Acylphosphatase from Drosophilinae offered a chemically mixed site, where nonpolar side chains from a helix and neighbouring strands lay among acidic and basic residues. A nanobody covering such a surface had to accommodate both oily patches and charges that would otherwise face water.

Target sequence: MGIPDIRQLVTLDFEVYGHVQGLNLTKDTRDRCTKAGITGWVKNSKAGTIVGKMQGPKEEVEKMVTWLSSEGSPGCQIDRCELRNQGNLSRLDYKDFAIRF

Starting nanobody: QVQLVESGGGLVQAGGSLRLSCAASGSISIITSMGWYRQAPGKQRELVAAITPFDFTIYADSVKGRFTISRGNAKNTVYLQMNSLSVEDTAVYYCAAQASPVVILTRREKDYHYWGQGTQVTVSS

A model of the two together, with the target as the first chain:
Amino acid sequence: MGIPDIRQLVTLDFEVYGHVQGLNLTKDTRDRCTKAGITGWVKNSKAGTIVGKMQGPKEEVEKMVTWLSSEGSPGCQIDRCELRNQGNLSRLDYKDFAIRF
Amino acid sequence: QVQLVESGGGLVQAGGSLRLSCAASGSISIITSMGWYRQAPGKQRELVAAITPFDFTIYADSVKGRFTISRGNAKNTVYLQMNSLSVEDTAVYYCAAQASPVVILTRREKDYHYWGQGTQVTVSS
């Protein structure tokens, strides 16, 4: 038996509603996720929302979800954050956190 | 239909602790997130804490580090452990639940579908 990582890795999909585009939210999400060891991606959606996937240590993902659901980047007005496809992981599926188009 | 019943409120001295319980009954398989709101006299009802089906937790800044939300296994019950209470915590505390297939993290009350009757918490100095 190998020595397990003491931090539980999780995955989720997110969608942030509100006045959230054009305010550096995707960039700030990437920067915060990268610093926290969270991998995945984020993009502006055609519906005017911010959507993406986060994978990483559960505590760090929880901090990001809290920030996305309440504060966001300066100037954002967050209405809500929807979460889908939450689960546990044994390893990350992504090498980094990227902005997609 | 889902019914939510709070218990555990009461009178407590400042610095003390209380544990609130909320039991859900009825069509409980449809419940996703549960949480606690409170309303102090003359103030708007505010989110205190919420817990998702995946055990993500959210706290109001004013209670972070002092209050802990948790989920019981057997009865679709949530608890709110409130430590280091102060007079500013005096309020009616309401249990709330979402019946959405999508987990919604929000401060908006309209995204919670079921509400309990409330339990009074009074903190004396």
């Amino acid at each position: 038996m190998g020595i397990p990582d003491i931090r539980q890795l999780v995955t989720l999909d997110f969608e942030v509603y509100g006045h959230v585009q054009g305010l550096n939210l995707t960039k700030d999400t990437r920067d915060r996720c990268t610093k926290a060891g969270i991998t995945g991606w984020v993009k502006n959606s055609k519906a005017g929302t911010i959507v993406g996937k986060m994978q990483g240590p559960k505590e760090e993902v929880e901090k990001m979800v809290t920030w996305l659901s309440s504060e966001g980047s300066p100037g954002c007005q967050i209405d809500r954050c929807e979460l889908r496809n939450q689960g546990n992981l044994s390893r990350l599926d992504y090498k980094d956190f990227a902005i997609r188009f | 239909q889902v019914q939510l019943v709070e218990s555990g409120g009461g009178l407590v001295q400042a610095g003390g602790s209380l544990r609130l319980s909320c039991a859900a009954s009825g069509s409980i398989s449809i419940i996703t997130s549960m949480g606690w709101y409170r309303q102090a006299p003359g103030k708007q009802r505010e989110l205190v804490a919420a817990i998702t089906p995946f055990d993500f937790t959210i706290y109001a800044d004013s209670v972070k580090g002092r209050f802990t939300i948790s989920r019981g296994n057997a009865k679709n019950t949530v608890y709110l452990q409130m430590n280091s209470l102060s007079v500013e915590d005096t309020a009616v505390y309401y249990c709330a639940a979402q019946a959405s297939p999508v987990v919604i993290l929000t401060r908006r009350e309209k995204d919670y579908h079921y509400w309990g009757q409330g339990t009074q918490v009074t903190v004396s100095s």

Residues were numbered sequentially along each chain, without an antibody numbering scheme. All structures and outcomes were computed, and none was measured in a laboratory.

In the starting design, the first running best, F54 and F56 of the binder's CDR2 loop lay near target V10, L12 and the helix bearing V65. Its CDR3 loop ran along the target strand from D79 to R84.

## Variant 1: position 56

Carrying F to Y at position 56, the binder formed a predicted interaction that matched the running best, and the edit was not kept. Tyrosine preserved contact with target L12, V61, E62 and V65 and exchanged K58 for L83, suggesting that either ring suited this largely nonpolar patch.

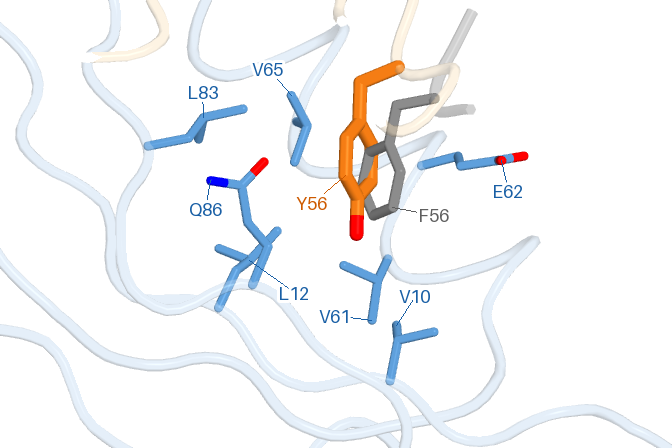
F to Y at position 56 near target L12, V65 and L83, with the old side chain gray, the new orange and target residues blue. Dashes in these pictures mark polar contacts in a single prediction; the text follows the consensus of the predictions, so the two can differ.

## Variant 2: positions 54 and 104

With F to E at position 54 and I to G at position 104, the binder was predicted to hold the target less firmly. Glutamate retained only target Q86, losing V10, K58 and G87, while glycine gave up isoleucine's contact with target R80. Either loss could have contributed.

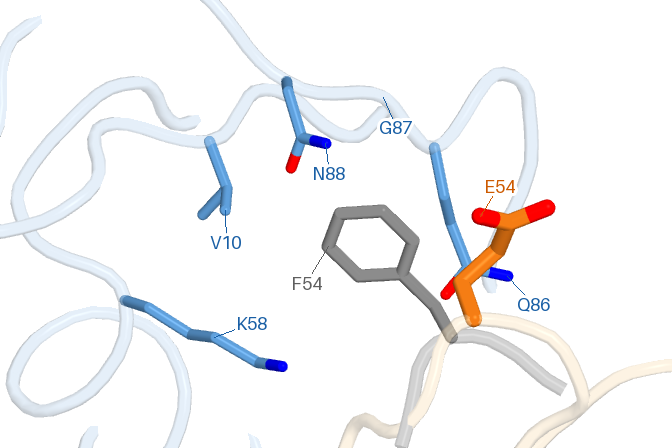
F to E at position 54, near target V10, K58 and Q86.

## Variant 3: position 108

After R to H at position 108, recognition was expected to continue unaltered, and arginine stayed. Histidine still touched target D79 without the salt bridge, which therefore seemed dispensable.

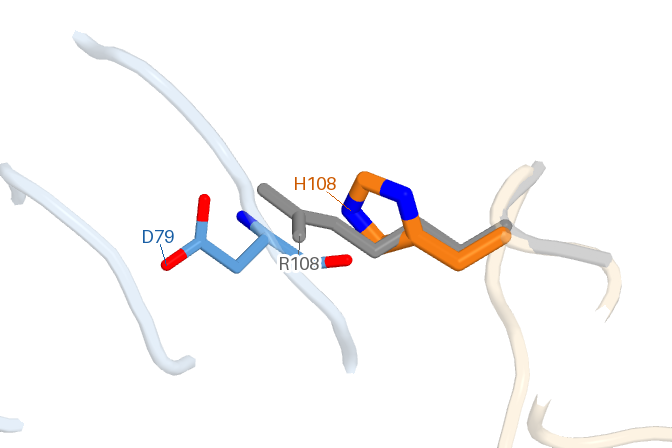
R to H at position 108, beside target D79.

## Variant 4: positions 54 and 56

Carrying F to L at position 54 and F to T at position 56, the binder formed a far weaker predicted interaction. It could not be placed reliably, so contacts offered no explanation, although replacing both rings plausibly removed needed nonpolar surface.

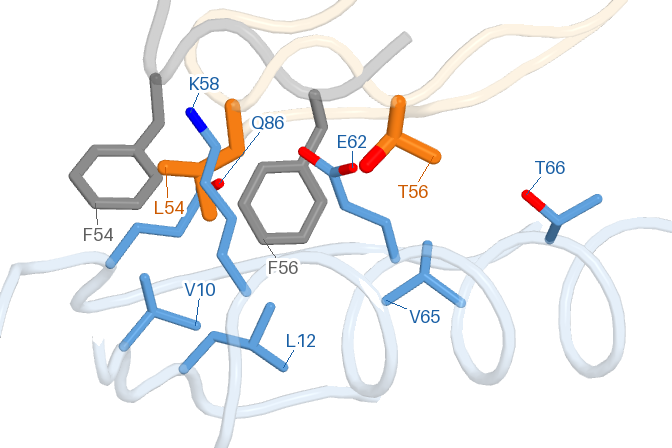
F to L at position 54 and F to T at position 56, with target V10, L12 and V65.

## Variant 5: position 55

With D to E at position 55, the modelled binder held the target about as firmly, and aspartate remained. Both acids only grazed target K58 and E62, consistent with a peripheral role in CDR2.

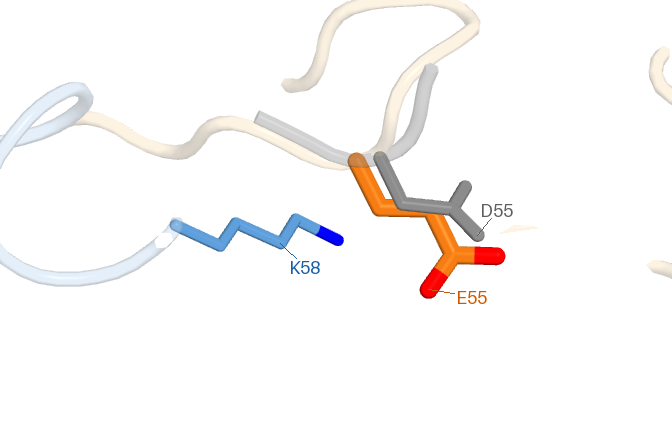
D to E at position 55, near target K58.

## Variant 6: positions 54 and 56

F to Y at both positions 54 and 56 left predicted recognition essentially unaltered, and neither edit was adopted. Y54 kept only target Q86, while Y56 sat as in variant 1. The other contacts of F54 thus appeared expendable here.

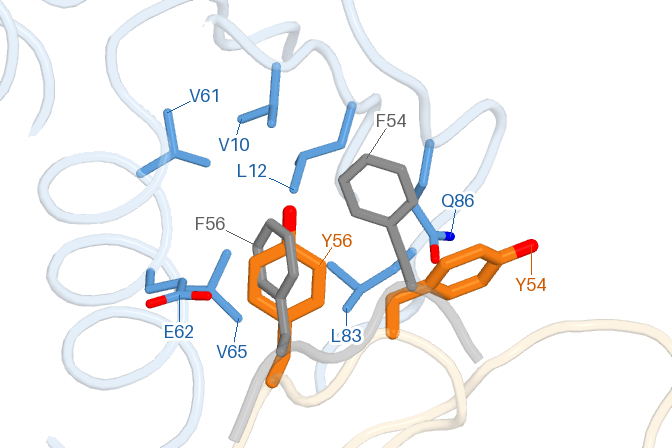
F to Y at positions 54 and 56, with target L12, V65 and Q86.

## Variant 7: position 111

Carrying D to F at position 111, the binder formed a far stronger predicted interaction and became the running best. Aspartate had scarcely reached target R80, whereas phenylalanine rested against it. An aromatic face can lie along arginine's flat guanidinium group or aliphatic stem, which may explain the gain.

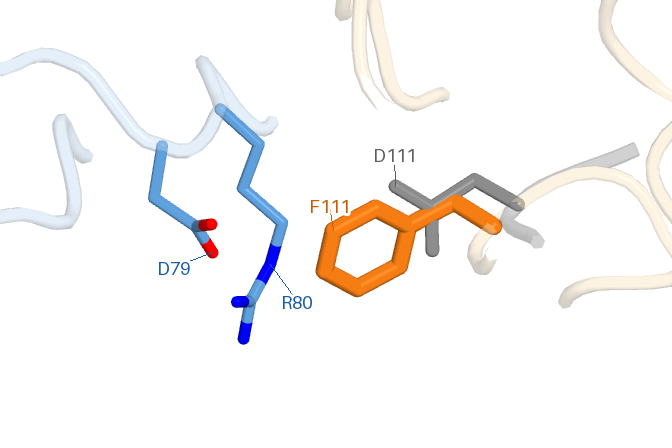
D to F at position 111, near target D79 and R80.

## Variant 8: position 106

With T to D at position 106, the binder was predicted to hold the target far less firmly. Aspartate still touched target R80 but lost threonine's hydrogen bond to the backbone of target D79. That loss, or repulsion between the acids, was a plausible cause.

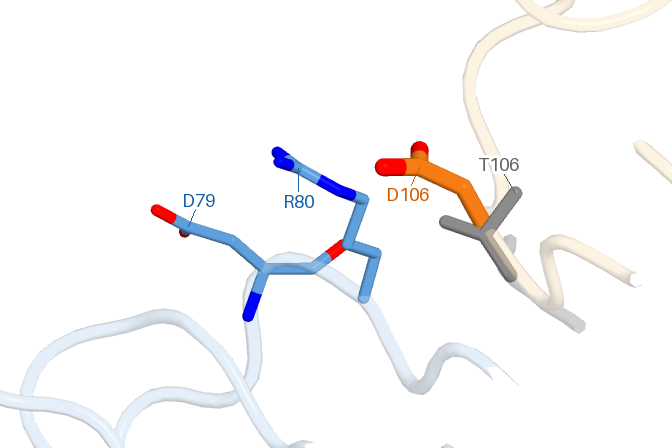
T to D at position 106, near target D79 and R80.

## Variant 9: positions 54 and 56

After F to V at position 54 and F to R at position 56, computed recognition deteriorated sharply. No dependable arrangement emerged from which to read contacts. As in variant 4, both CDR2 rings were gone, and the effects of the edits could not be separated.

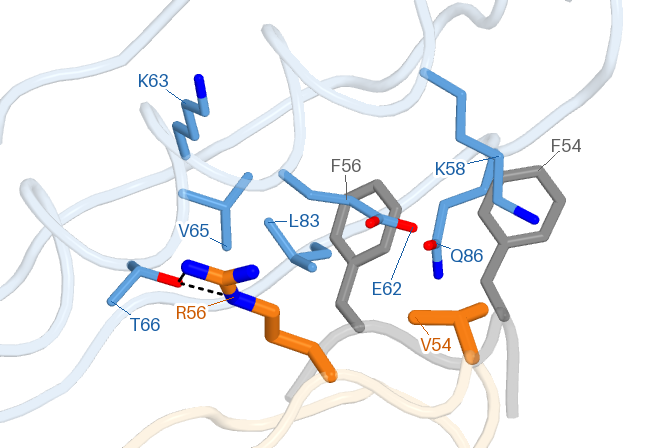
F to V at position 54 and F to R at position 56, with target K58, E62 and V65.

## Variant 10: position 111

Carrying F to E at position 111, the binder formed a far weaker predicted interaction than the running best. Glutamate, like the original aspartate, hardly met target R80. Opposite charge was apparently no substitute for a ring lying against that arginine.

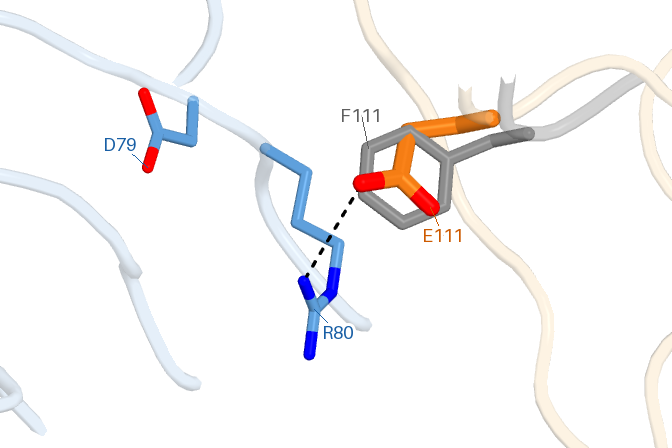
F to E at position 111, near target D79 and R80.

## Variant 11: position 108

With R to Y at position 108, the modelled binder held the target about as firmly, and arginine was again retained. Tyrosine, like histidine, kept contact with target D79 without a salt bridge, further suggesting that charge here was optional.

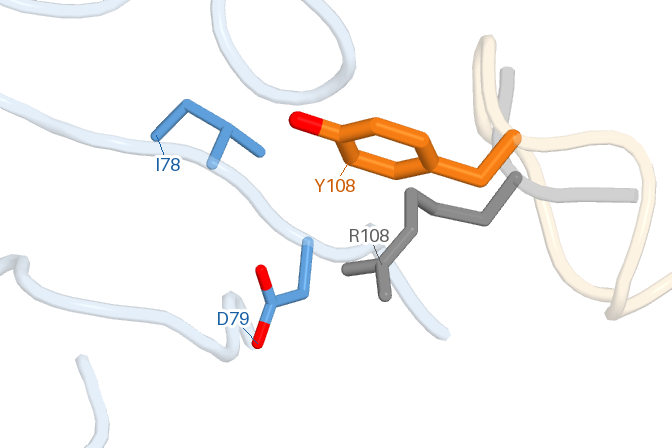
R to Y at position 108, near target I78 and D79.

## Variant 12: positions 104 and 111

Following I to W at position 104 and F to E at position 111, predicted recognition deteriorated greatly. Both positions left target R80. Tryptophan instead met target V65 and L83, hydrogen-bonded to T66, and took over the backbone bond to C81 from binder L105. Because E111 alone had been very costly, tryptophan's own effect remained uncertain.

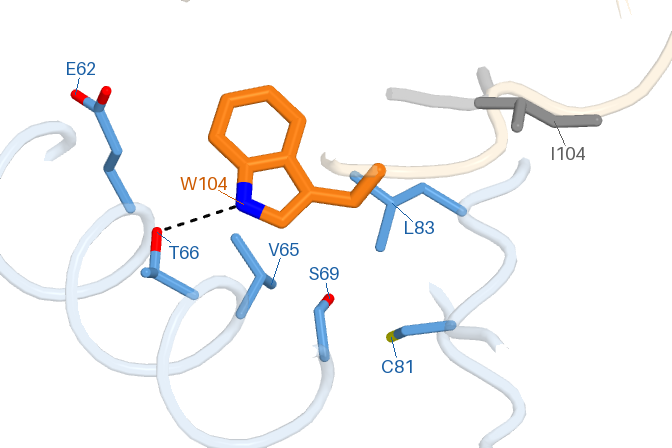
I to W at position 104, with the old binder laid onto the new pose, near target V65, T66, C81 and L83.

## Variant 13: position 105

Carrying L to T at position 105, the binder formed a much weaker computed interaction. Leucine had touched target V65 and paired its backbone with C81, whereas threonine moved to target D79 and R80. The pose shifted, with binder V102 replacing V103 as the backbone partner of target L83. The larger, nonpolar leucine may therefore have held the loop in register.

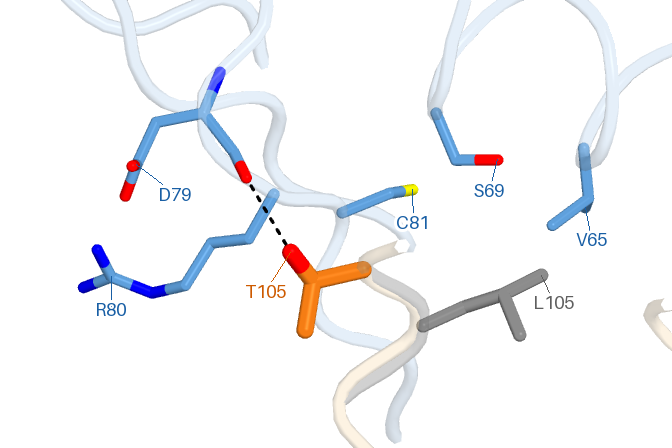
L to T at position 105, with target V65, D79, R80 and C81.

## Variant 14: positions 54 and 106

With F to T at position 54 and T to Y at position 106, the binder was expected to hold the target far less firmly. T54 hydrogen-bonded to target Q86 but lost contact with V10, G87 and N88. Y106 left target D79 and R80 and only brushed S70, while binder R108 lost its salt bridge. Neither edit could be blamed alone.

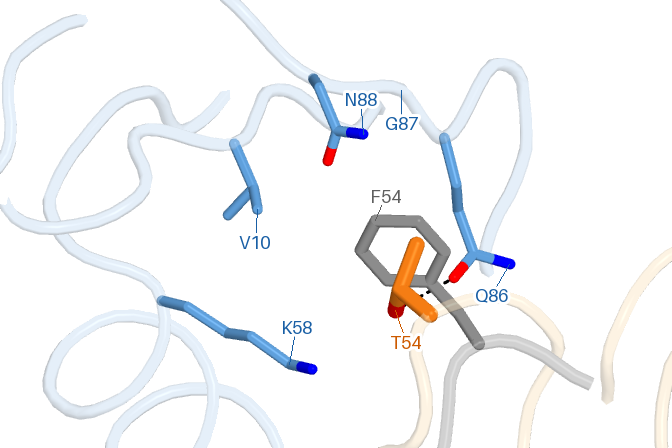
F to T at position 54, near target V10, K58 and Q86.

## Variant 15: positions 57 and 111

After T to N at position 57 and F to H at position 111, predicted recognition was about the same, and the running best stood. N57 kept the backbone hydrogen bond to target E62 but lost the side-chain one. H111 stayed against target R80 and hydrogen-bonded to D79, which also gained a salt bridge from binder K110. This fitted a preference for a ring at position 111, although offsetting effects were possible.

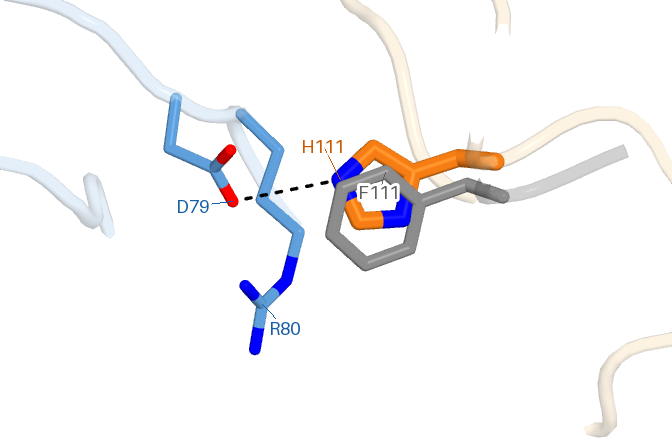
F to H at position 111, near target D79 and R80.

## Variant 16: positions 56 and 110

Carrying F to Y at position 56 and K to R at position 110, the binder formed a far stronger predicted interaction and became the running best. Y56 again exchanged target K58 for L83. Lysine had made no lasting contact, whereas R110 formed a salt bridge with target D79 despite the nearby positive charge of R80. The earlier neutrality of Y56 pointed towards R110, but that edit was never tested alone.

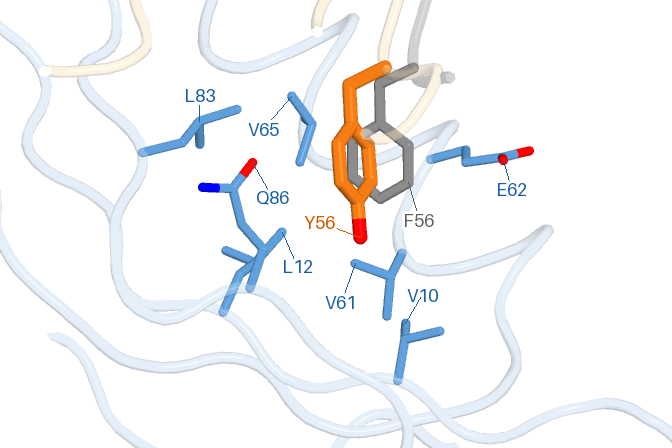
F to Y at position 56, near target L12, V61, V65 and L83.

Variant 16 was the best design overall. With Y56, R110 and F111, it was predicted to bind far better than the starting nanobody.

Final sequence: QVQLVESGGGLVQAGGSLRLSCAASGSISIITSMGWYRQAPGKQRELVAAITPFDYTIYADSVKGRFTISRGNAKNTVYLQMNSLSVEDTAVYYCAAQASPVVILTRRERFYHYWGQGTQVTVSS

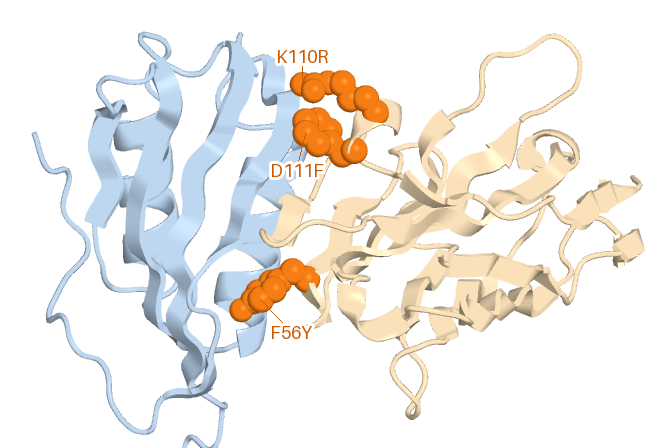
The final complex, with the target pale blue, the binder pale orange and side chains differing from the start as orange spheres.

Taken together, the predictions favored a CDR3 loop paired with the target strand through the backbones of binder V103 and L105, with nonpolar leucine at position 105 and hydrogen-bonding threonine at 106. They also favored a ring at 111 against target R80 and, probably, arginine at 110 reaching target D79. In CDR2, they favored phenylalanine or tyrosine at 54 and 56, with position 56 covering target L12, V61 and V65. Positions 55 and 108 tolerated the substitutions tried. The changes to avoid were acids at 106 or 111, threonine at 105, and removal of both CDR2 rings.